# Reshaping a minibinder for ribosomal protein bL25

The target is large ribosomal subunit protein bL25 from Cyanophyceae, possibly a single domain of it.

Target sequence: MALSIECQQRPEKVNPRALRREGLIPATLYGHNGAESISLVVDHKTAITMLRSVTVKETPIEVKIPHLSWEGEAVVQEIQCHPWRRNLYHLAFFAGKK

Starting minibinder, 89 residues: DDLERIKRELREALKRGANLIVDLYEINATKKEVKRALDRMGDLFEDLVDYVADNQLPVIFKTKLTIERVRGGDRYNLRFRIVFKLRNQ

The predicted pose of the binder on its target:
């Protein structure tokens, strides 16, 4: 069974720290169309659950972005956490060609 | 302040197509000072992560935290290294 994650549009002009306080994690998807990147948010609990099954840069996941009617295969390319508390700050998905 | 300096250095490095290494130090620190330094460094890193994401900068991060006790005492030397590497590739 393939892993999937639904991402939502990142609210404009909302402080990323406020997003995290509300249980959302800022995320970025790139590699899908040249130099473009998409600013997203994902639910924190959903993100943590998915990451338990992911090898960074290797595990294919299906990323779904409903507001853009976009679906595609990606890997988790980068995970950014607090340096010693390890709480999650940001996720980057790479949807580029193999 | 460190945030604005690092932002400037990162922009300069990107113009040159170069990686950037930033070291943040707290030297001969008590346990309380270490805790405050770690909180400050964590906040700084969070702001940098957000800056990179908000500006869609083509970099990835590597970090390393080192805490070493000063010989014979209750003091510590702390280094937090942040490496910004060009994403390409």
């Amino acid at each position: 069974m393939a892993l999937s994650i639904e991402c939502q549009q990142r609210p404009e002009k909302v402080n990323p720290r406020a997003l995290r306080r509300e249980g959302l994690i800022p995320a970025t998807l790139y590699g899908h169309n040249g130099a473009e990147s998409i600013s997203l948010v994902v639910d924190h609990k959903t993100a943590i659950t998915m990451l338990r099954s992911v090898t960074v840069k290797e595990t294919p996941i299906e990323v779904k972005i409903p507001h853009l009617s976009w679906e595609g295969e990606a890997v988790v390319q980068e995970i950014q956490c607090h340096p010693w508390r390890r709480n999650l700050y940001h996720l980057a998905f790479f949807a580029g060609k193999k | 302040d460190d945030l604005e300096r690092i932002k400037r250095e990162l922009r300069e490095a990107l113009k040159r197509g170069a990686n950037l290494i930033v070291d943040l130090y707290e030297i001969n620190a008590t346990k309380k000072e270490v805790k405050r330094a770690l909180d400050r460094m964590g906040d700084l890193f969070e702001d940098l992560v957000d800056y990179v994401a908000d500006n869609q900068l083509p970099v990835i991060f590597k970090t390393k935290l080192t805490i070493e006790r000063v010989r014979g005492g209750d003091r510590y030397n702390l280094r937090f290294r942040i490496v910004f590497k060009l994403r390409n590739q």

The site on the target includes a basic patch of Arg10, Arg17 and Arg20, with Pro16 alongside. Its strands present Tyr30, Glu78, Gln80, His82, Tyr89 and His90, and a loop carries Pro83, Trp84 and Arg85. The binder meets this surface mainly through helix 2, with help from its loops and strands 2 and 3.

All structures and binding effects here are computed predictions, not experimental measurements. Each round mutates the best design so far, called the current lead, and is compared with it.

## Helix 2 and the edge of strand 2

Round 1 combines G42S and D50E in helix 2 with I60R in the following loop, and the variant scores below the starting design. Ser42 gains hydrogen bonds to the target's His82 and Arg85, and Arg60 rests against target Glu78 as isoleucine did. Glu50 still touches target Pro16 but loses the salt bridge to Arg20. That loss may outweigh the gains, though the mutations cannot be judged separately.

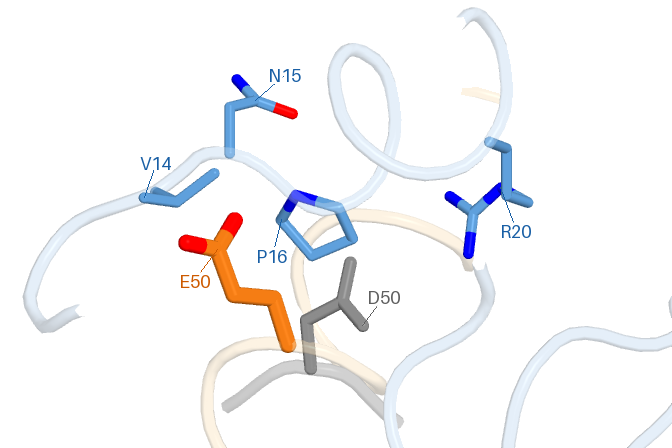
D50E beside target Pro16 and Arg20, with the old side chain in gray, the new one in orange and target residues in blue. These views use one predicted model apiece and draw its polar contacts as dashes; the text goes by what most predictions agree on, which may be fewer bonds.

Round 2 makes F61M in strand 2, which scores above the starting design and becomes the current lead. Phe61 leaned on the target's Gln80, whereas Met61 forms a backbone hydrogen bond with it, and binder Thr63 now reaches target Pro83. A flexible side chain may let the strand settle closer than a rigid ring does.

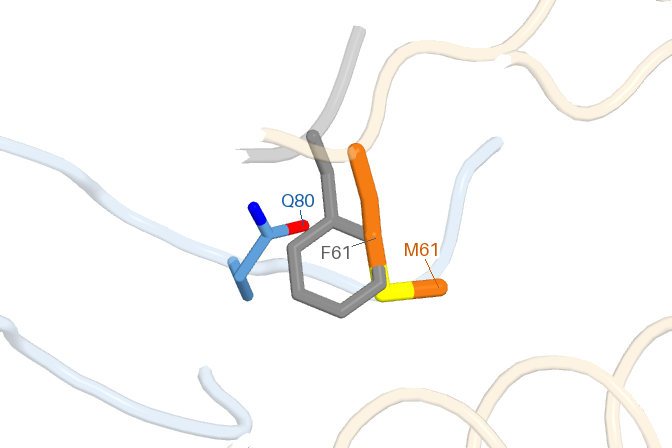
F61M next to target Gln80.

In round 3, D54E at the end of helix 2 scores about level with the current lead, so Asp54 stays. Both acids form a salt bridge with the target's Arg10. The longer glutamate also touches Pro16, to no evident benefit.

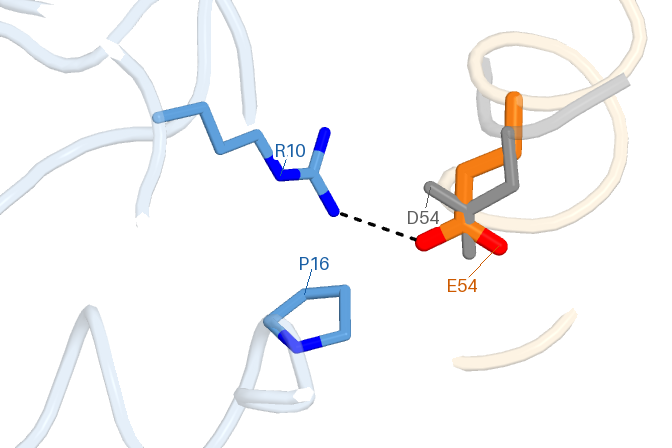
D54E with target Arg10 and Pro16.

Round 4 tries D50Y, a helical turn earlier, and scores below the current lead. The ring lies against the target's Pro16, Pro26 and Tyr89, but the salt bridge to Arg20 disappears, as does a hydrogen bond from binder Glu46 to target Tyr89. Extra packing appears to be a poor exchange for these polar interactions.

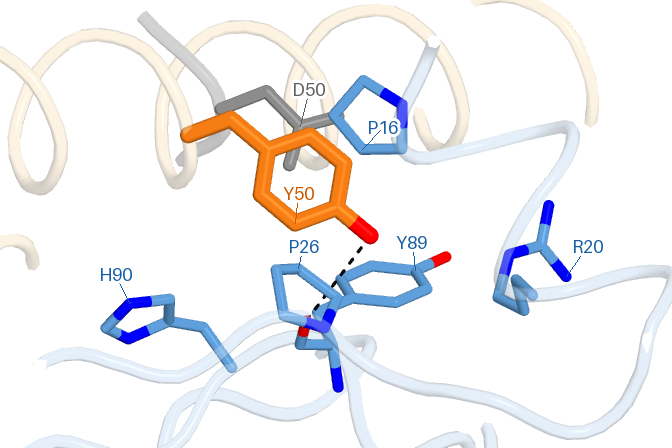
D50Y among target Pro16, Arg20, Pro26 and Tyr89.

## Facing the target's strands and Trp84 loop

Round 5 introduces G42A in helix 2. It scores above the current lead and is carried forward with Met61. Glycine only grazed the target, while alanine's methyl group sits against its His82 and Trp84, although binder Thr63 slips off target Pro83. Filling a small gap probably helps, as may alanine's greater preference for helices.

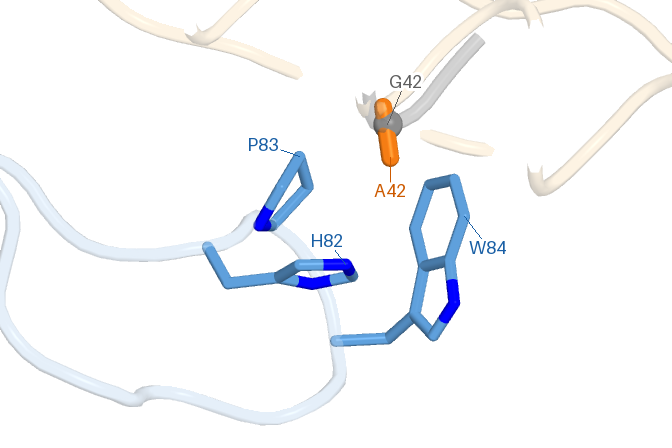
G42A facing target His82, Pro83 and Trp84.

With R87L, in the binder's C-terminal loop, round 6 scores far below the current lead. Arg87 lay against the target's Tyr30 and paired with Glu78, and leucine holds no lasting contact. The spot seems to suit a long side chain that offers both a packing surface and a positive tip.

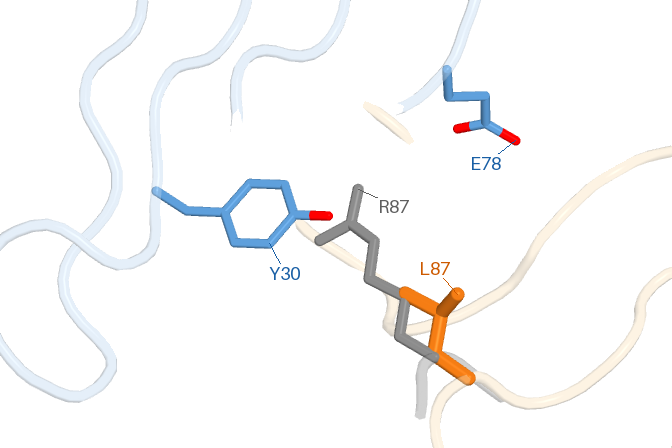
R87L with target Tyr30 and Glu78.

Round 7 returns to strand 2 with M61Y, and the result scores far below the current lead. Tyrosine packs against the target's Gln80 and hydrogen-bonds to it, but the backbone bond seen with methionine is gone. Phenylalanine lacked that bond too, suggesting that aromatic rings hold the strand in a less favorable position.

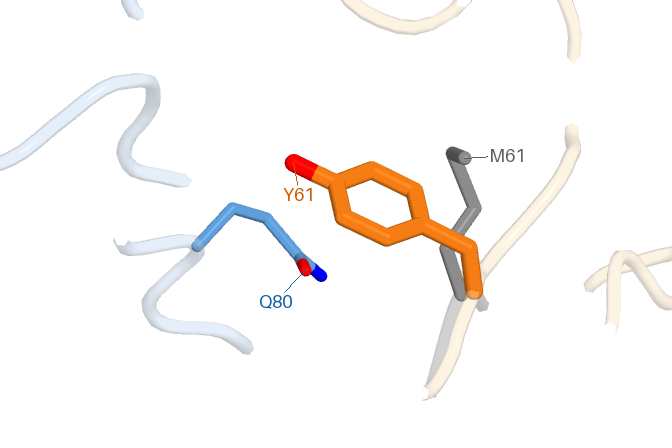
M61Y beside target Gln80.

Round 8 puts F45L, V49Y and D50E into helix 2, and together they score far below the current lead. In the lead, Phe45 covers the target's Pro83 and Tyr89, Val49 meets its Gln80 and Tyr89, and Asp50 pairs with its Arg20. The variant cannot be placed reliably on the target, so its contacts are unknown and no single mutation can be blamed.

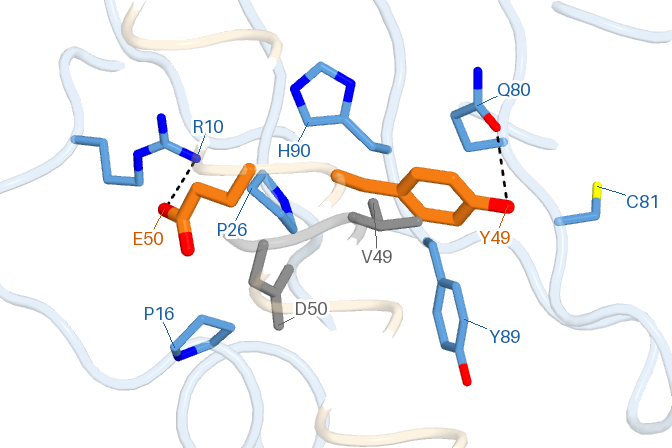
D50E and V49Y with target Pro16, Gln80, Tyr89 and His90.

In round 9, the helix reversion A42G joins the loop mutations Q56K and L57E, scoring below the current lead. Lys56 keeps glutamine's hydrogen bond to target Ser37, and position 57 has no stable contact before or after. Gly42 gives up the packing against the target's His82 and Trp84, the likeliest cause given round 5.

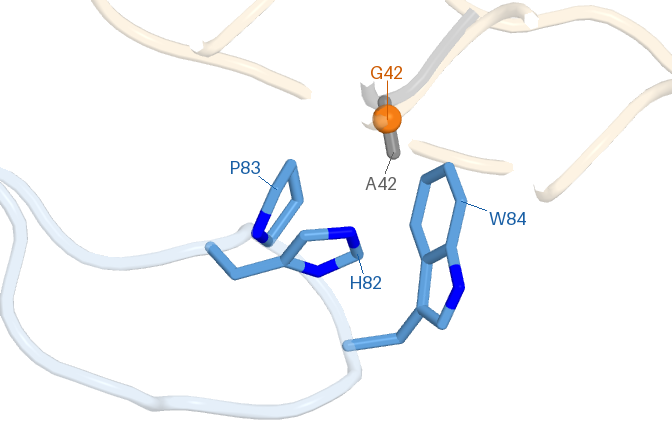
A42G opposite target His82, Pro83 and Trp84.

## Around the target's Arg17 and Pro83

Round 10 brings together D43W in helix 2, I60P in the loop and T63S in strand 2. The variant scores above the current lead, and all three mutations are kept. Trp43 trades aspartate's salt bridge with target Arg17 for packing against the same residue, preserving the backbone hydrogen bond. Pro60 still touches target Glu78, and Ser63, like threonine, only brushes target Pro83. An indole ring is a good partner for arginine, and proline may stiffen the loop, but neither effect is isolated here.

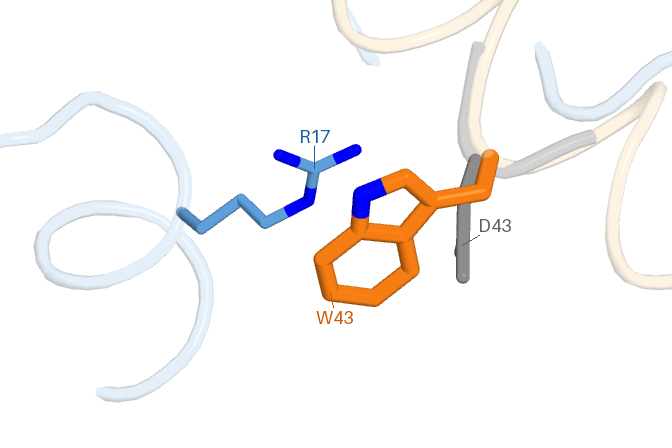
D43W alongside target Arg17.

Round 11 spreads F45Y, M61S and F80D across helix 2 and strands 2 and 3, and scores far below the current lead. No dependable complex emerges. In the lead, both phenylalanines touch the target's Pro83, Phe80 also meets its Trp84, and Met61 bonds to its Gln80. Placing a hydroxyl and a charge in the nonpolar cluster could be costly, though Ser61 may contribute as well.

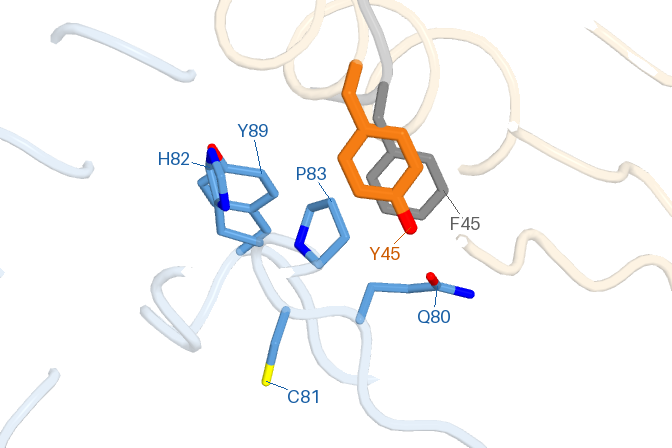
F45Y near target Gln80, His82, Pro83 and Tyr89.

E46R reverses a charge in the middle of helix 2 in round 12, scoring far below the current lead. Glu46 formed salt bridges with the target's Arg17 and Arg20, and Arg46 puts a positive charge beside both. Binder Trp43 also loses its backbone hydrogen bond to Arg17, and binder Asp47 its salt bridge. Repulsion seems to unsettle the surrounding network.

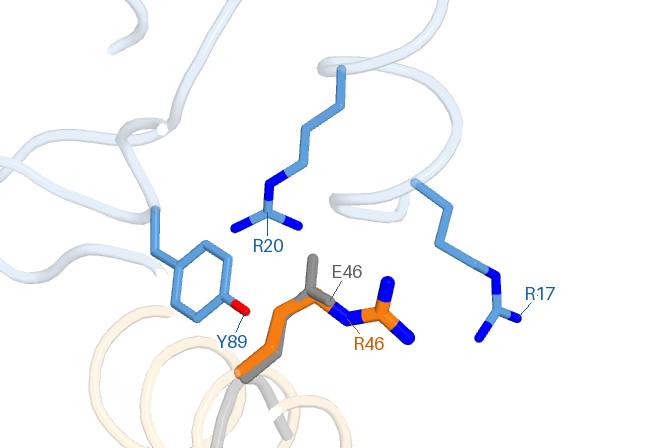
E46R with target Arg17, Arg20 and Tyr89.

## Along helix 2

Round 13 tests Y51F, which scores about the same as the current lead and is not adopted. Neither ring makes a persistent contact with the target, consistent with the hydroxyl mattering little to the interface.

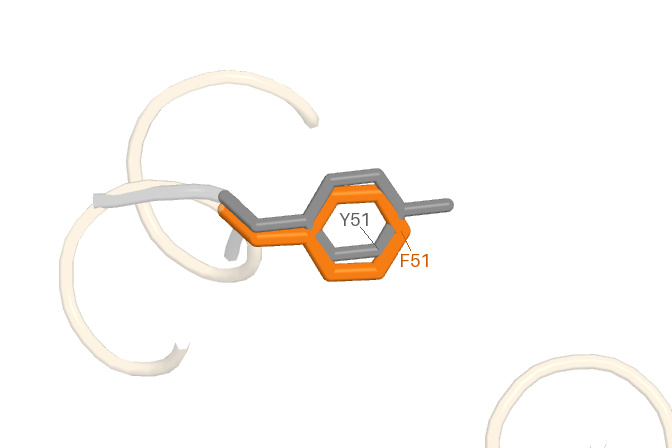
Y51F, with no target residue near enough to be drawn.

In round 14, F45I scores below the current lead. Isoleucine keeps the contact with target Pro83 and adds Tyr89, and binder Val49 gains target His90. However, binder Phe80 loses its contact with target Trp84. The ring at position 45 may organize the neighboring packing in a way that a branched side chain cannot.

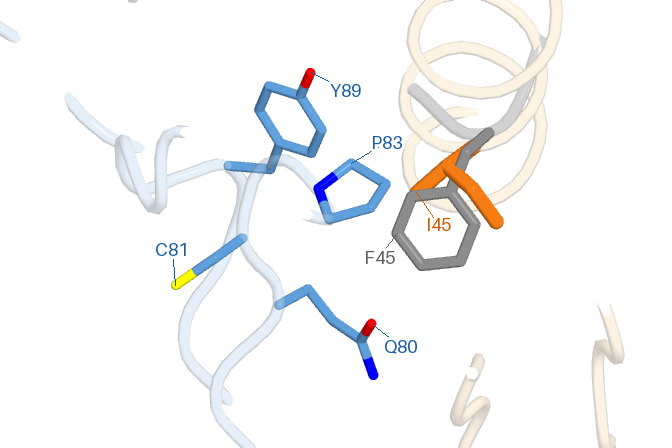
F45I among target Gln80, Cys81, Pro83 and Tyr89.

Round 15 places L38Y earlier in the helix, and the variant scores below the current lead. Both side chains rest on the target's Trp84, so the contacts do not explain the difference.

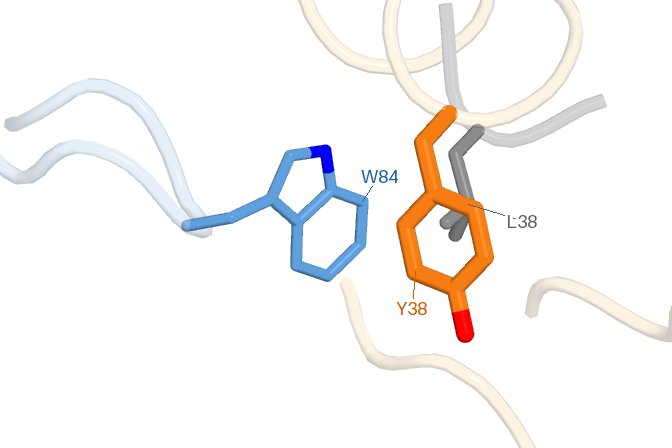
L38Y next to target Trp84.

M41I, A42L and D50Q make up round 16, which scores far below the current lead and yields no trustworthy binding arrangement. In the lead, Met41 hardly reaches target Trp84, Ala42 fits against the target's His82, Pro83 and Trp84, and Asp50 pairs with its Arg20. Leucine may overfill alanine's space, and glutamine removes a charge, but their shares in the outcome are unknown.

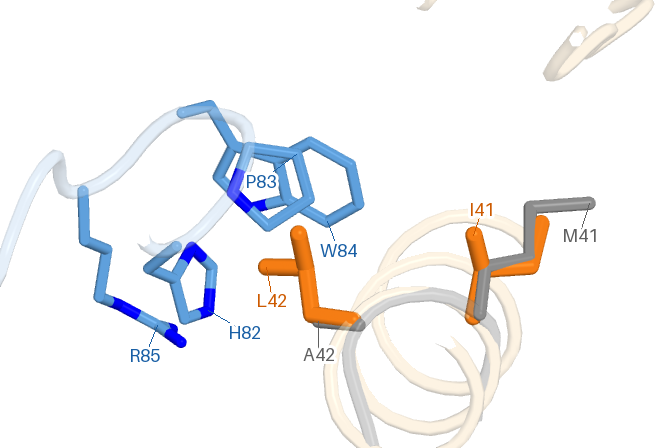
A42L and M41I overlaid on the earlier design's pose, with target His82, Pro83, Trp84 and Arg85.

Round 17 combines F45S and E46V in the helix with R87F in the C-terminal loop. It scores far below the current lead, and its position on the target is uncertain. The mutations remove the ring that meets target Pro83, the acid that bridges target Arg17 and Arg20, and the arginine that lies on target Tyr30. Each position has already been sensitive on its own, so several losses may add up.

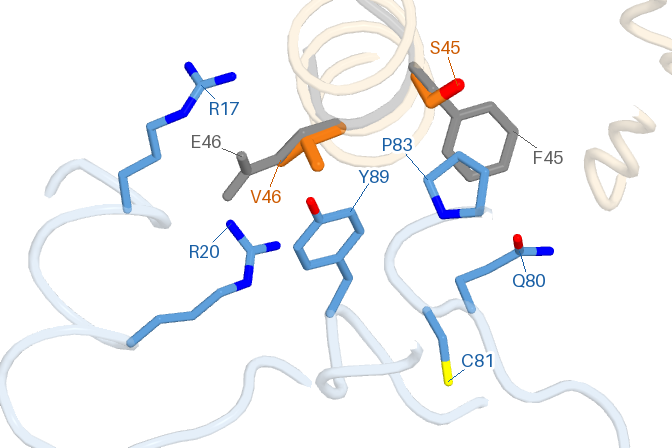
E46V and F45S superimposed on the earlier design's pose, with target Arg17, Arg20, Pro83 and Tyr89.

In round 18, D47F scores below the current lead. Asp47 formed a salt bridge with the target's Arg17, which phenylalanine only skims. Unlike Trp43, this ring apparently finds little packing to replace the lost charge pair.

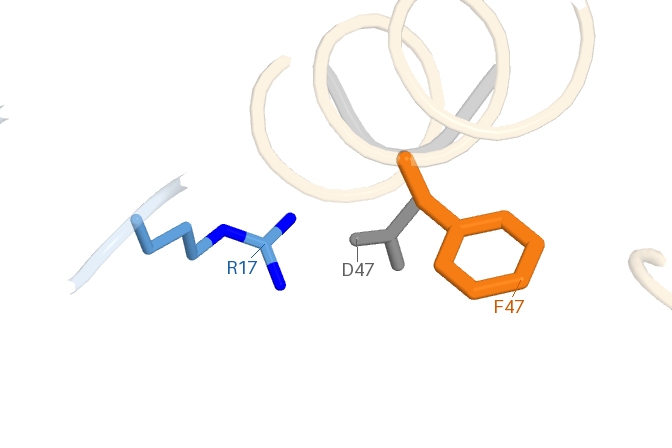
D47F beside target Arg17.

Round 19 makes V49Y alone, and it scores far below the current lead. Valine nestles against the target's Gln80 and Tyr89, whereas the tyrosine variant has no reliably predicted placement. The ring is probably too large for this space, which could also account for round 8.

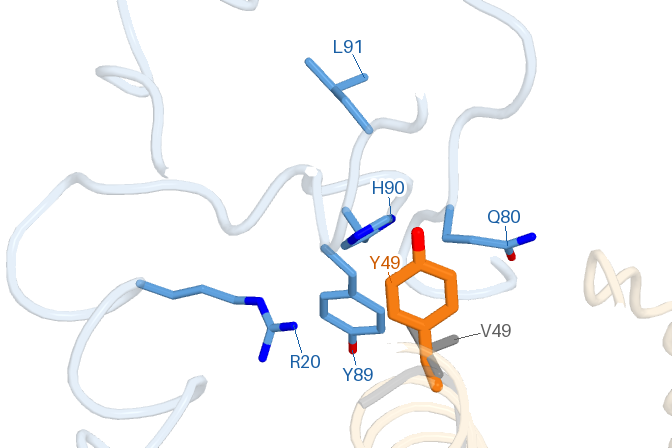
V49Y mapped onto the earlier design's pose, with target Arg20, Gln80, Tyr89 and His90.

## The whole interface

The best design is the lead from round 10. It carries G42A, D43W, I60P, F61M and T63S, scores far above the starting design, and has a confidently predicted interface.

Final sequence: DDLERIKRELREALKRGANLIVDLYEINATKKEVKRALDRMAWLFEDLVDYVADNQLPVPMKSKLTIERVRGGDRYNLRFRIVFKLRNQ

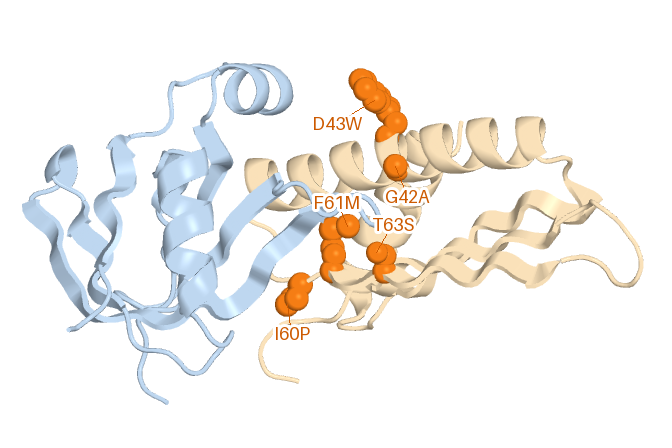
The final complex, with the target in pale blue, the binder in pale orange and side chains that differ from the start as orange spheres.

Opposite the target's basic patch, the predictions favor an acidic helix face. Binder Glu46 pairs with target Arg17 and Arg20, supported by binder Asp47 and Asp50, while either acid at position 54 serves for target Arg10. Position 43 accepts tryptophan against Arg17, at least in the company of binder Pro60 and Ser63.

Across the target's strands and Trp84 loop, the predictions favor closely fitted nonpolar side chains on the binder: leucine at 38, alanine at 42, phenylalanine at 45 and compact valine at 49. Binder Phe80 completes this cluster, though it is never varied alone. Methionine is preferred at 61, where it comes with a backbone hydrogen bond to target Gln80, and arginine at 87, beside target Tyr30.

The changes to avoid are a positive charge at 46, aromatic replacements for the acids at 47 and 50, tyrosine at 38 or 49, a ring at 61 and leucine at 87. For predicted binding to this target, added contacts seldom make up for a broken salt bridge or backbone hydrogen bond.